The site on this nuclear transport factor 2 family protein from Cytophagales posed a problem of mixed chemistry. Aromatic and aliphatic side chains lay beside acidic groups and polar loops, so a binder had to cover greasy surface without stranding charges or hydrogen-bonding groups. The binder was a nanobody, numbered here sequentially along its chain, as is the target. Every structure, and every gain or loss I describe, was computed rather than measured.

The target: MKTTLRYLIMVAFISSINSAFAQQKDIEAIKAVIAKETSSFMNVDYKTWEETWLKVPYAYWSYSDSSATSYVEGWEKLTKTFAEYFKTAKPSKASITNEWQEIRVYGNGAYVRFIQRVKDDIDRDETSQMRVLEKTKDGKLKVICVGAIAKYPKE

The starting nanobody, our first working design: EVQLLESGGGLVQPGGSLRLSCAASGRTLSSYAMGWFRQAPGKGREFVATIGPFGIKRYYGDSVKGRFTISRDNSKNTAYLQMNSLRAEDTAVYYCAAARSDVYRKLLEEEADYWGQGTQVTVSS

Predicted structure:
């Protein structure tokens, strides 16, 4: 009786440790994919940028401020919309920092909120950012939704 | 050749509204910053507004902030300036401009690759 109970407690403890390590690895992978999506876009690196996305018809990108929302639905339209940017833009010299507010993992999905700060010689900007990610069958995390809201008030 | 064609200018009473359009031809400009500048008689060209590539960022001059709204419709290759609560000091020729620029700052006059010929806005009673 005592020996069986100690074994069951030890197995439960080991399982909790393994689950915590798996969740922490998912959290670190999520942060890395989000950072890579932003940096590859800013560096005009299409190949790296496209690999951070899940190429699905429900991929979504939006940017809002006090005046309007711009949005794009679907991976195919997303690539068409940004095609000229990736051909012609210059890499940004801006520095980017992310202040993580919320990272939630739900099976094969993740919900993320963070503040993103972008700074260069001329301008400083701050946005409230949201991401949704989806895990592929081979275990890789991909972006499916980008939502950004400018913190800059109209007045 | 790339051309920018402004329209929508005219005469309006103080407090009134106008909507300017800038239609681009010869090239799709969705990845360009687009902006509006204005020039009153005897004055230098003043920054009015910028909209970044794909509508990512919007910037406004201090004198128009809260009254003017810049927007774009990339399917029509067109930028817009909605001007509300117009004042006499808004009287000027309004010029559309486009440039490849960093999405994180306002368009500078010297950076514009393309300019329109301008449209007159007159605010008087």
């Amino acid at each position: 009786m005592k020996t069986t109970l100690r074994y069951l407690i030890m197995v439960a403890f080991i399982s909790s440790i393994n689950s915590a390590f798996a969740q922490q690895k998912d959290i670190e992978a999520i942060k890395a994919v989000i950072a890579k999506e932003t940096s590859s876009f800013m560096n005009v690196d299409y190949k790296t940028w496209e690999e951070t996305w899940l190429k699905v018809p429900y991929a979504y990108w939006s940017y809002s401020d006090s005046s309007a929302t711009s949005y794009v639905e679907g991976w195919e339209k997303l690539t068409k919309t940004f095609a000229e940017y990736f051909k012609t833009a210059k890499p940004s010299k801006a520095s980017i920092t992310n202040e993580w507010q919320e990272i939630r993992v739900y099976g094969n999905g993740a919900y993320v909120r963070f503040i993103q700060r972008v700074k260069d010689d001329i301008d400083r900007d701050e946005t409230s950012q949201m991401r949704v990610l989806e895990k592929t069958k081979d275990g890789k995390l991909k972006v499916i939704c980008v939502g950004a809201i400018a913190k800059y008030p109209k007045e | 050749e790339v051309q920018l064609l402004e329209s929508g200018g005219g005469l309006v009473q103080p407090g009134g509204s106008l909507r300017l359009s800038c239609a681009a031809s010869g090239r799709t400009l969705s990845s360009y910053a687009m902006g509006w500048f204005r020039q009153a008689p005897g004055k230098g060209r003043e920054f009015v507004a910028t909209i970044g590539p794909f509508g990512i960022k919007r910037y406004y001059g201090d004198s128009v902030k809260g009254r003017f709204t810049i927007s774009r419709d990339n399917s029509k290759n067109t930028a817009y300036l909605q001007m509300n609560s117009l004042r006499a000091e808004d009287t000027a020729v309004y010029y559309c401009a486009a440039a490849r620029s960093d999405v994180y700052r306002k368009l500078l006059e010297e950076e514009a690759d393309y300019w329109g010929q301008g449209t007159q806005v007159t605010v008087s009673s």

For the I56P mutant, in CDR2, binding to the target probably deteriorated. The isoleucine had rested against target W61 and Y63, whereas the proline version could not be placed reliably. Proline has less reach and constrains the backbone, and either could have disturbed that fit.

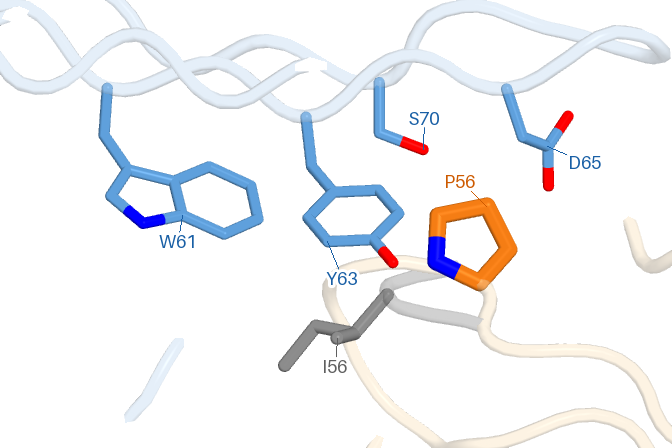
I56P near target W61, Y63, D65 and S70, with the old side chain gray, the new one orange and target residues blue. The close-ups each come from a single predicted structure, whose polar contacts are dashed; some don't hold up in repeat predictions, and the text doesn't count them.

With F54E, also in CDR2, the predicted hold on the target loosened. The phenylalanine had nestled against target T81, F82 and Y85, and no dependable complex emerged with glutamate. A carboxylate presumably suited this largely nonpolar helical patch poorly.

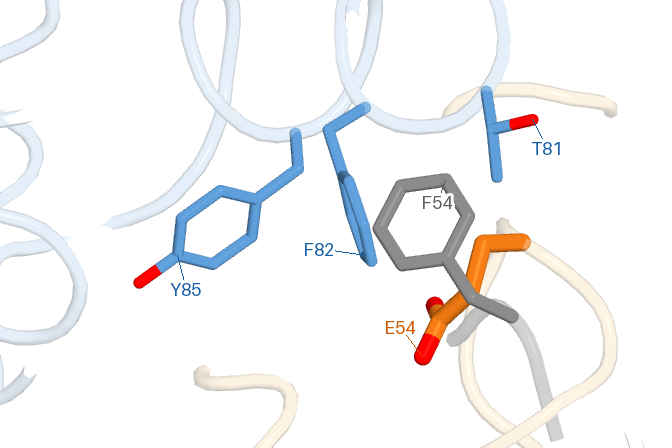
F54E beside target T81, F82 and Y85.

Honestly, the K57M mutant looked like a step backward in the predictions. This CDR2 lysine had lain along target Y63 and formed a salt bridge with D125. The mutant's placement was uncertain, but methionine keeps a long chain while dropping the charge, so I suspect the charge mattered.

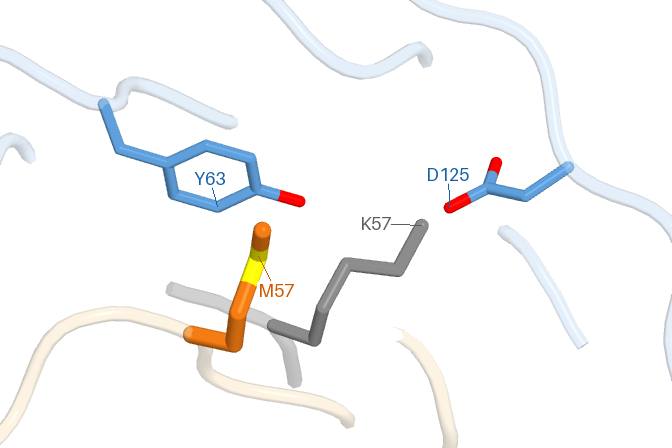
K57M with target Y63 and D125.

Introduced into the working design, F54I+D102L produced a loss in predicted binding, with no trustworthy arrangement. Besides replacing the ring at 54, it removed a CDR3 aspartate that hydrogen-bonded to target S92, though close to the like-charged D120. Leucine could relieve that repulsion but not make the bond, and I could not apportion the blame between the mutations.

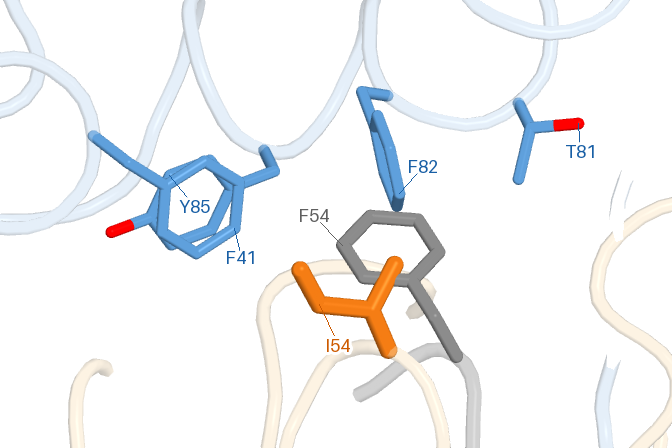
F54I among target F41, T81, F82 and Y85.

For Y104E, in CDR3, binding probably weakened. The tyrosine had touched target M42 and V118, and the glutamate's contacts could not be established. Negative charge may have been unwelcome beside those nonpolar residues and the nearby target aspartates.

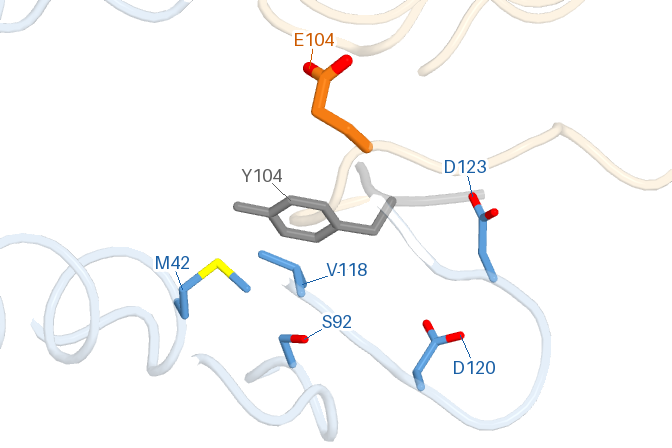
Y104E, laid onto the earlier design's pose, near target M42, S92, V118, D120 and D123.

With S31R+R105Y, the modelled grip slackened. S31 in CDR1 had sat against target E84 and Y85, and R105 in CDR3 against I122. Arginine next to a glutamate sounds attractive, but the pair gave no credible binding geometry, and either added bulk at 31 or lost charge at 105 might have been responsible.

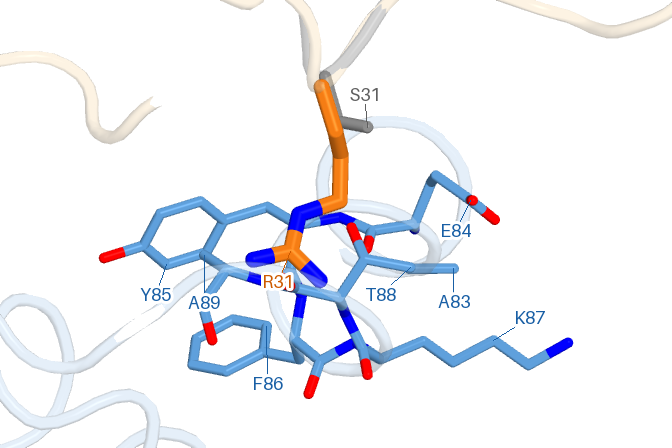
S31R, laid onto the earlier design's pose, beside target E84, Y85 and T88.

The F54N mutant looked like a setback in the calculations, and its position on the target was unresolved. Asparagine is neutral, so the trouble with glutamate had probably gone beyond charge. Neither could offer the broad ring that had met target F82 and Y85.

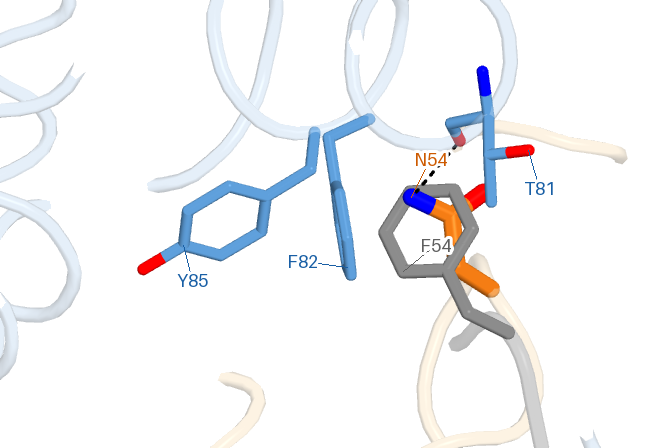
F54N facing target T81, F82 and Y85.

Introducing S31A+Y104N produced a large gain in predicted binding, and this became the working design. A31 kept the serine's contacts with target E84 and Y85. N104 still met target M42 and V118, while adding contact with A94 and a hydrogen bond to S92. Elsewhere, the backbones of binder F54 and K106 gained hydrogen bonds to target S70 and D123, respectively, and binder E111 formed a salt bridge with target K90. A compact amide may have let CDR3 settle better, but neither mutation was tried alone, so the credit belonged to the pair.

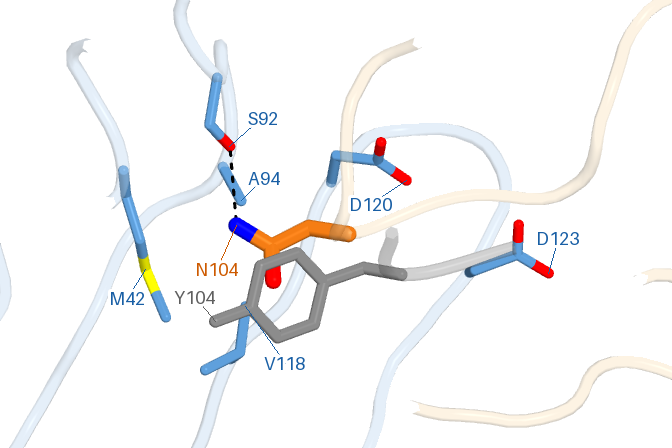
Y104N among target M42, S92, A94, V118, D120 and D123.

For D102N+N104F, binding probably deteriorated sharply. Both original CDR3 side chains had hydrogen-bonded to target S92, and the mutant could not be positioned with any assurance. Phenylalanine cannot make that bond, although the change at 102 might also have contributed.

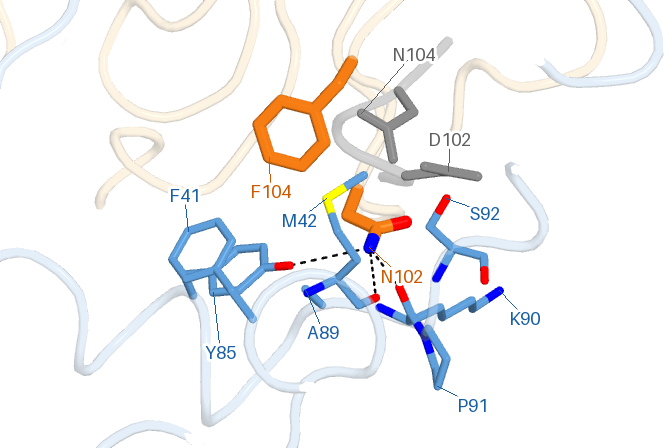
D102N+N104F with target M42, Y85, K90 and S92.

With Y59I+V103A, the computed hold loosened greatly. Y59 in CDR2 had leaned on target D123, while V103 in CDR3 only grazed Y85. Losing the tyrosine's ring and hydroxyl was a plausible cost, but with two mutations and no reliable structure, that remained a guess.

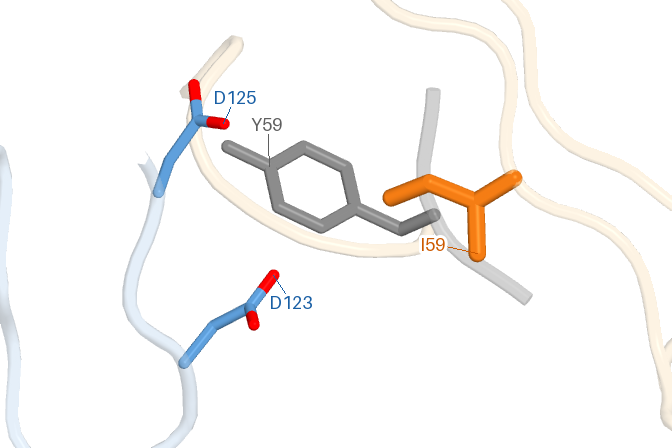
Y59I near target D123 and D125.

The G55L+R105V mutant looked like a long step backward in the modelling, with no convincing fit. G55 in CDR2 had just brushed target Y63, D65 and S70, and R105 now lay against D123. Leucine may have crowded the space that glycine left free, while valine removed a positive charge from acidic surroundings.

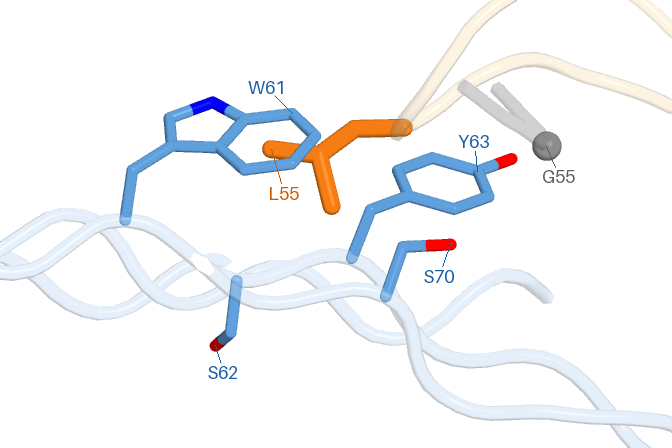
G55L, laid onto the earlier design's pose, near target W61, S62, Y63 and S70.

Introduced into the working design, F54N+D102L caused a large predicted loss and left the complex ill-defined. It gave up both the ring against target T81, F82 and Y85 and the aspartate that bonded to S92. F54N had already fared poorly alone, so this said little about leucine itself.

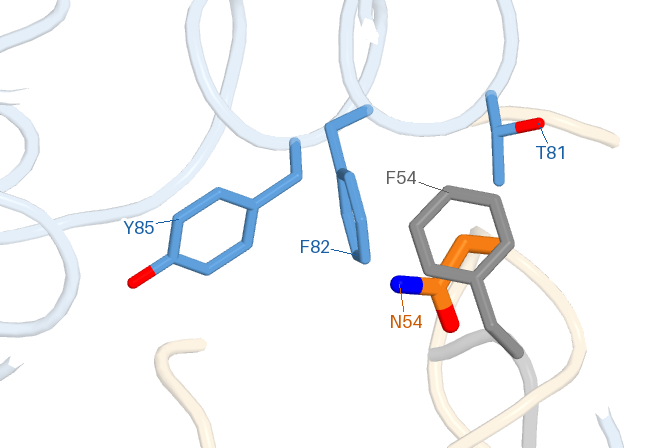
F54N alongside target T81, F82 and Y85.

For R58H+R100Y, binding probably fell steeply. R58 in CDR2 had made a salt bridge with target D65 and touched Y152, while R100 in CDR3 met T88. Histidine, shorter and mostly neutral, would struggle to keep that bridge, but no dependable structure emerged and the two effects stayed entangled.

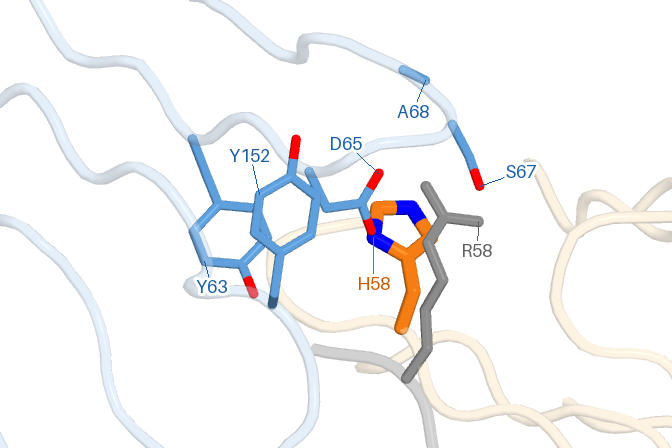
R58H with target Y63, D65, S67 and Y152.

With D102N alone, the predicted hold loosened. The amide removed the like-charge pairing with target D120 and still touched S92, but no longer hydrogen-bonded to it. Binder V103 came against target Y85, while binder E111 lost its salt bridge to target K90. Relieving an apparent repulsion seemed to cost more elsewhere in the loop than it returned.

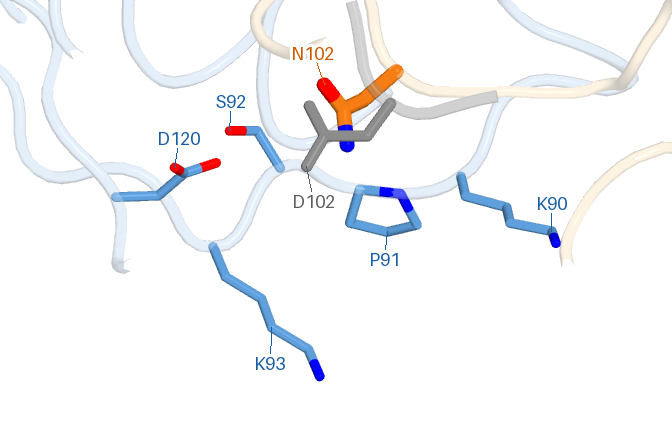
D102N near target K90, S92 and D120.

The I56V+R105F mutant looked like a major retreat in the predictions, and its binding mode was unclear. I56 had by now been touching target F41 as well as W61 and Y63, and valine offered that cluster one carbon less. Phenylalanine at 105 removed the positive charge beside target D123, so either mutation could have hurt.

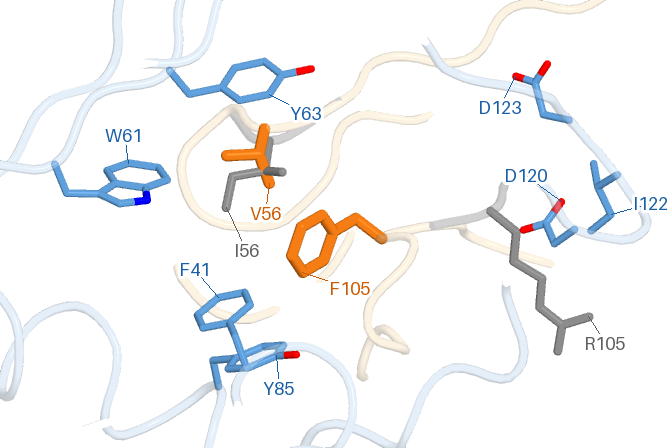
I56V+R105F with target F41, W61, Y63, D120, I122 and D123.

Introducing K106S into CDR3 produced a gain in predicted binding, and I carried it forward in the working design. The lysine had touched target I122 and bonded to D123 through its backbone. Serine gave up the I122 contact, kept the backbone bond and added a side-chain hydrogen bond to D123, while binder R105 gained contact with target D120. A short hydroxyl apparently served this aspartate better than a long, flexible cation that had formed no salt bridge.

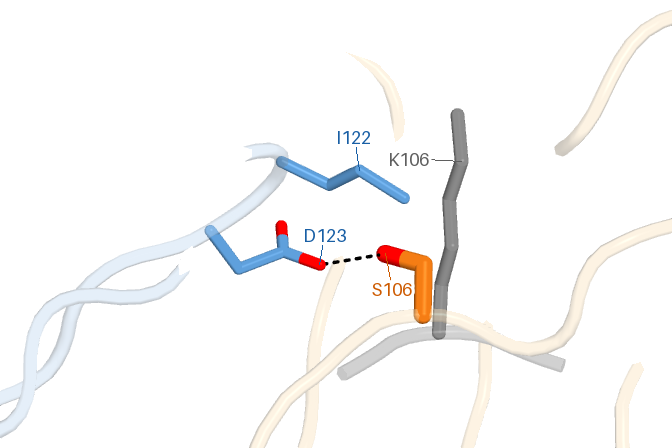
K106S beside target I122 and D123.

For D102N+N104F, now on the S106 background, binding again probably deteriorated sharply. N102 still touched target S92 and gained hydrogen bonds to Y85 and the backbones of M42 and K90. F104 met target T38, M42 and V118, but lost the asparagine's contact with A94 and its bond to S92. Binder I56 also left target F41, and the bridge from binder E111 to target K90 broke. The new bonds apparently did not compensate for these losses.

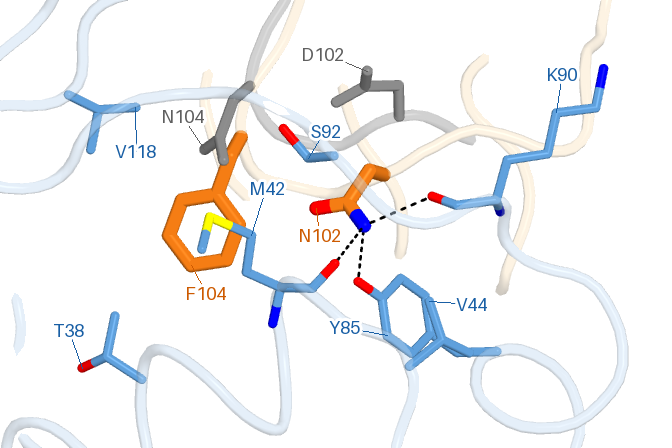
D102N+N104F among target T38, M42, Y85, K90, S92 and V118.

The best design overall was therefore S31A+Y104N+K106S. It was predicted to bind far better than the start, with moderate confidence in its modelled interface.

Its sequence: EVQLLESGGGLVQPGGSLRLSCAASGRTLSAYAMGWFRQAPGKGREFVATIGPFGIKRYYGDSVKGRFTISRDNSKNTAYLQMNSLRAEDTAVYYCAAARSDVNRSLLEEEADYWGQGTQVTVSS

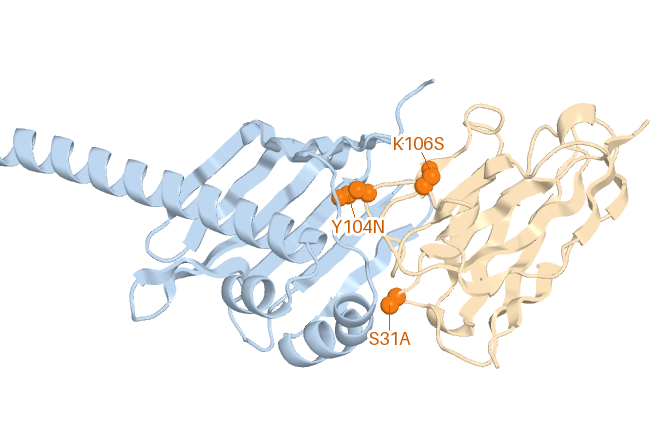
The final complex, with the target pale blue, the binder pale orange and side chains that differ from the start as orange spheres.

So what did this target want? In CDR2, the predictions favored an aromatic F54 against target T81, F82 and Y85, and a branched, nonpolar I56 against F41, W61 and Y63. They favored a positive K57 opposite target D125 and, on evidence from paired mutations only, R58 opposite D65, with G55, Y59 and R105 also left in place.

In CDR3, they favored small polar side chains: N104 bonding to target S92, an advance that came together with A31 in CDR1, and S106 bonding to target D123. The best design also kept binder E111 paired with target K90. The predictions argued against polar replacements at 54, proline at 56, an acid or probably a large ring at 104, and neutralizing D102 merely because it sat near another aspartate.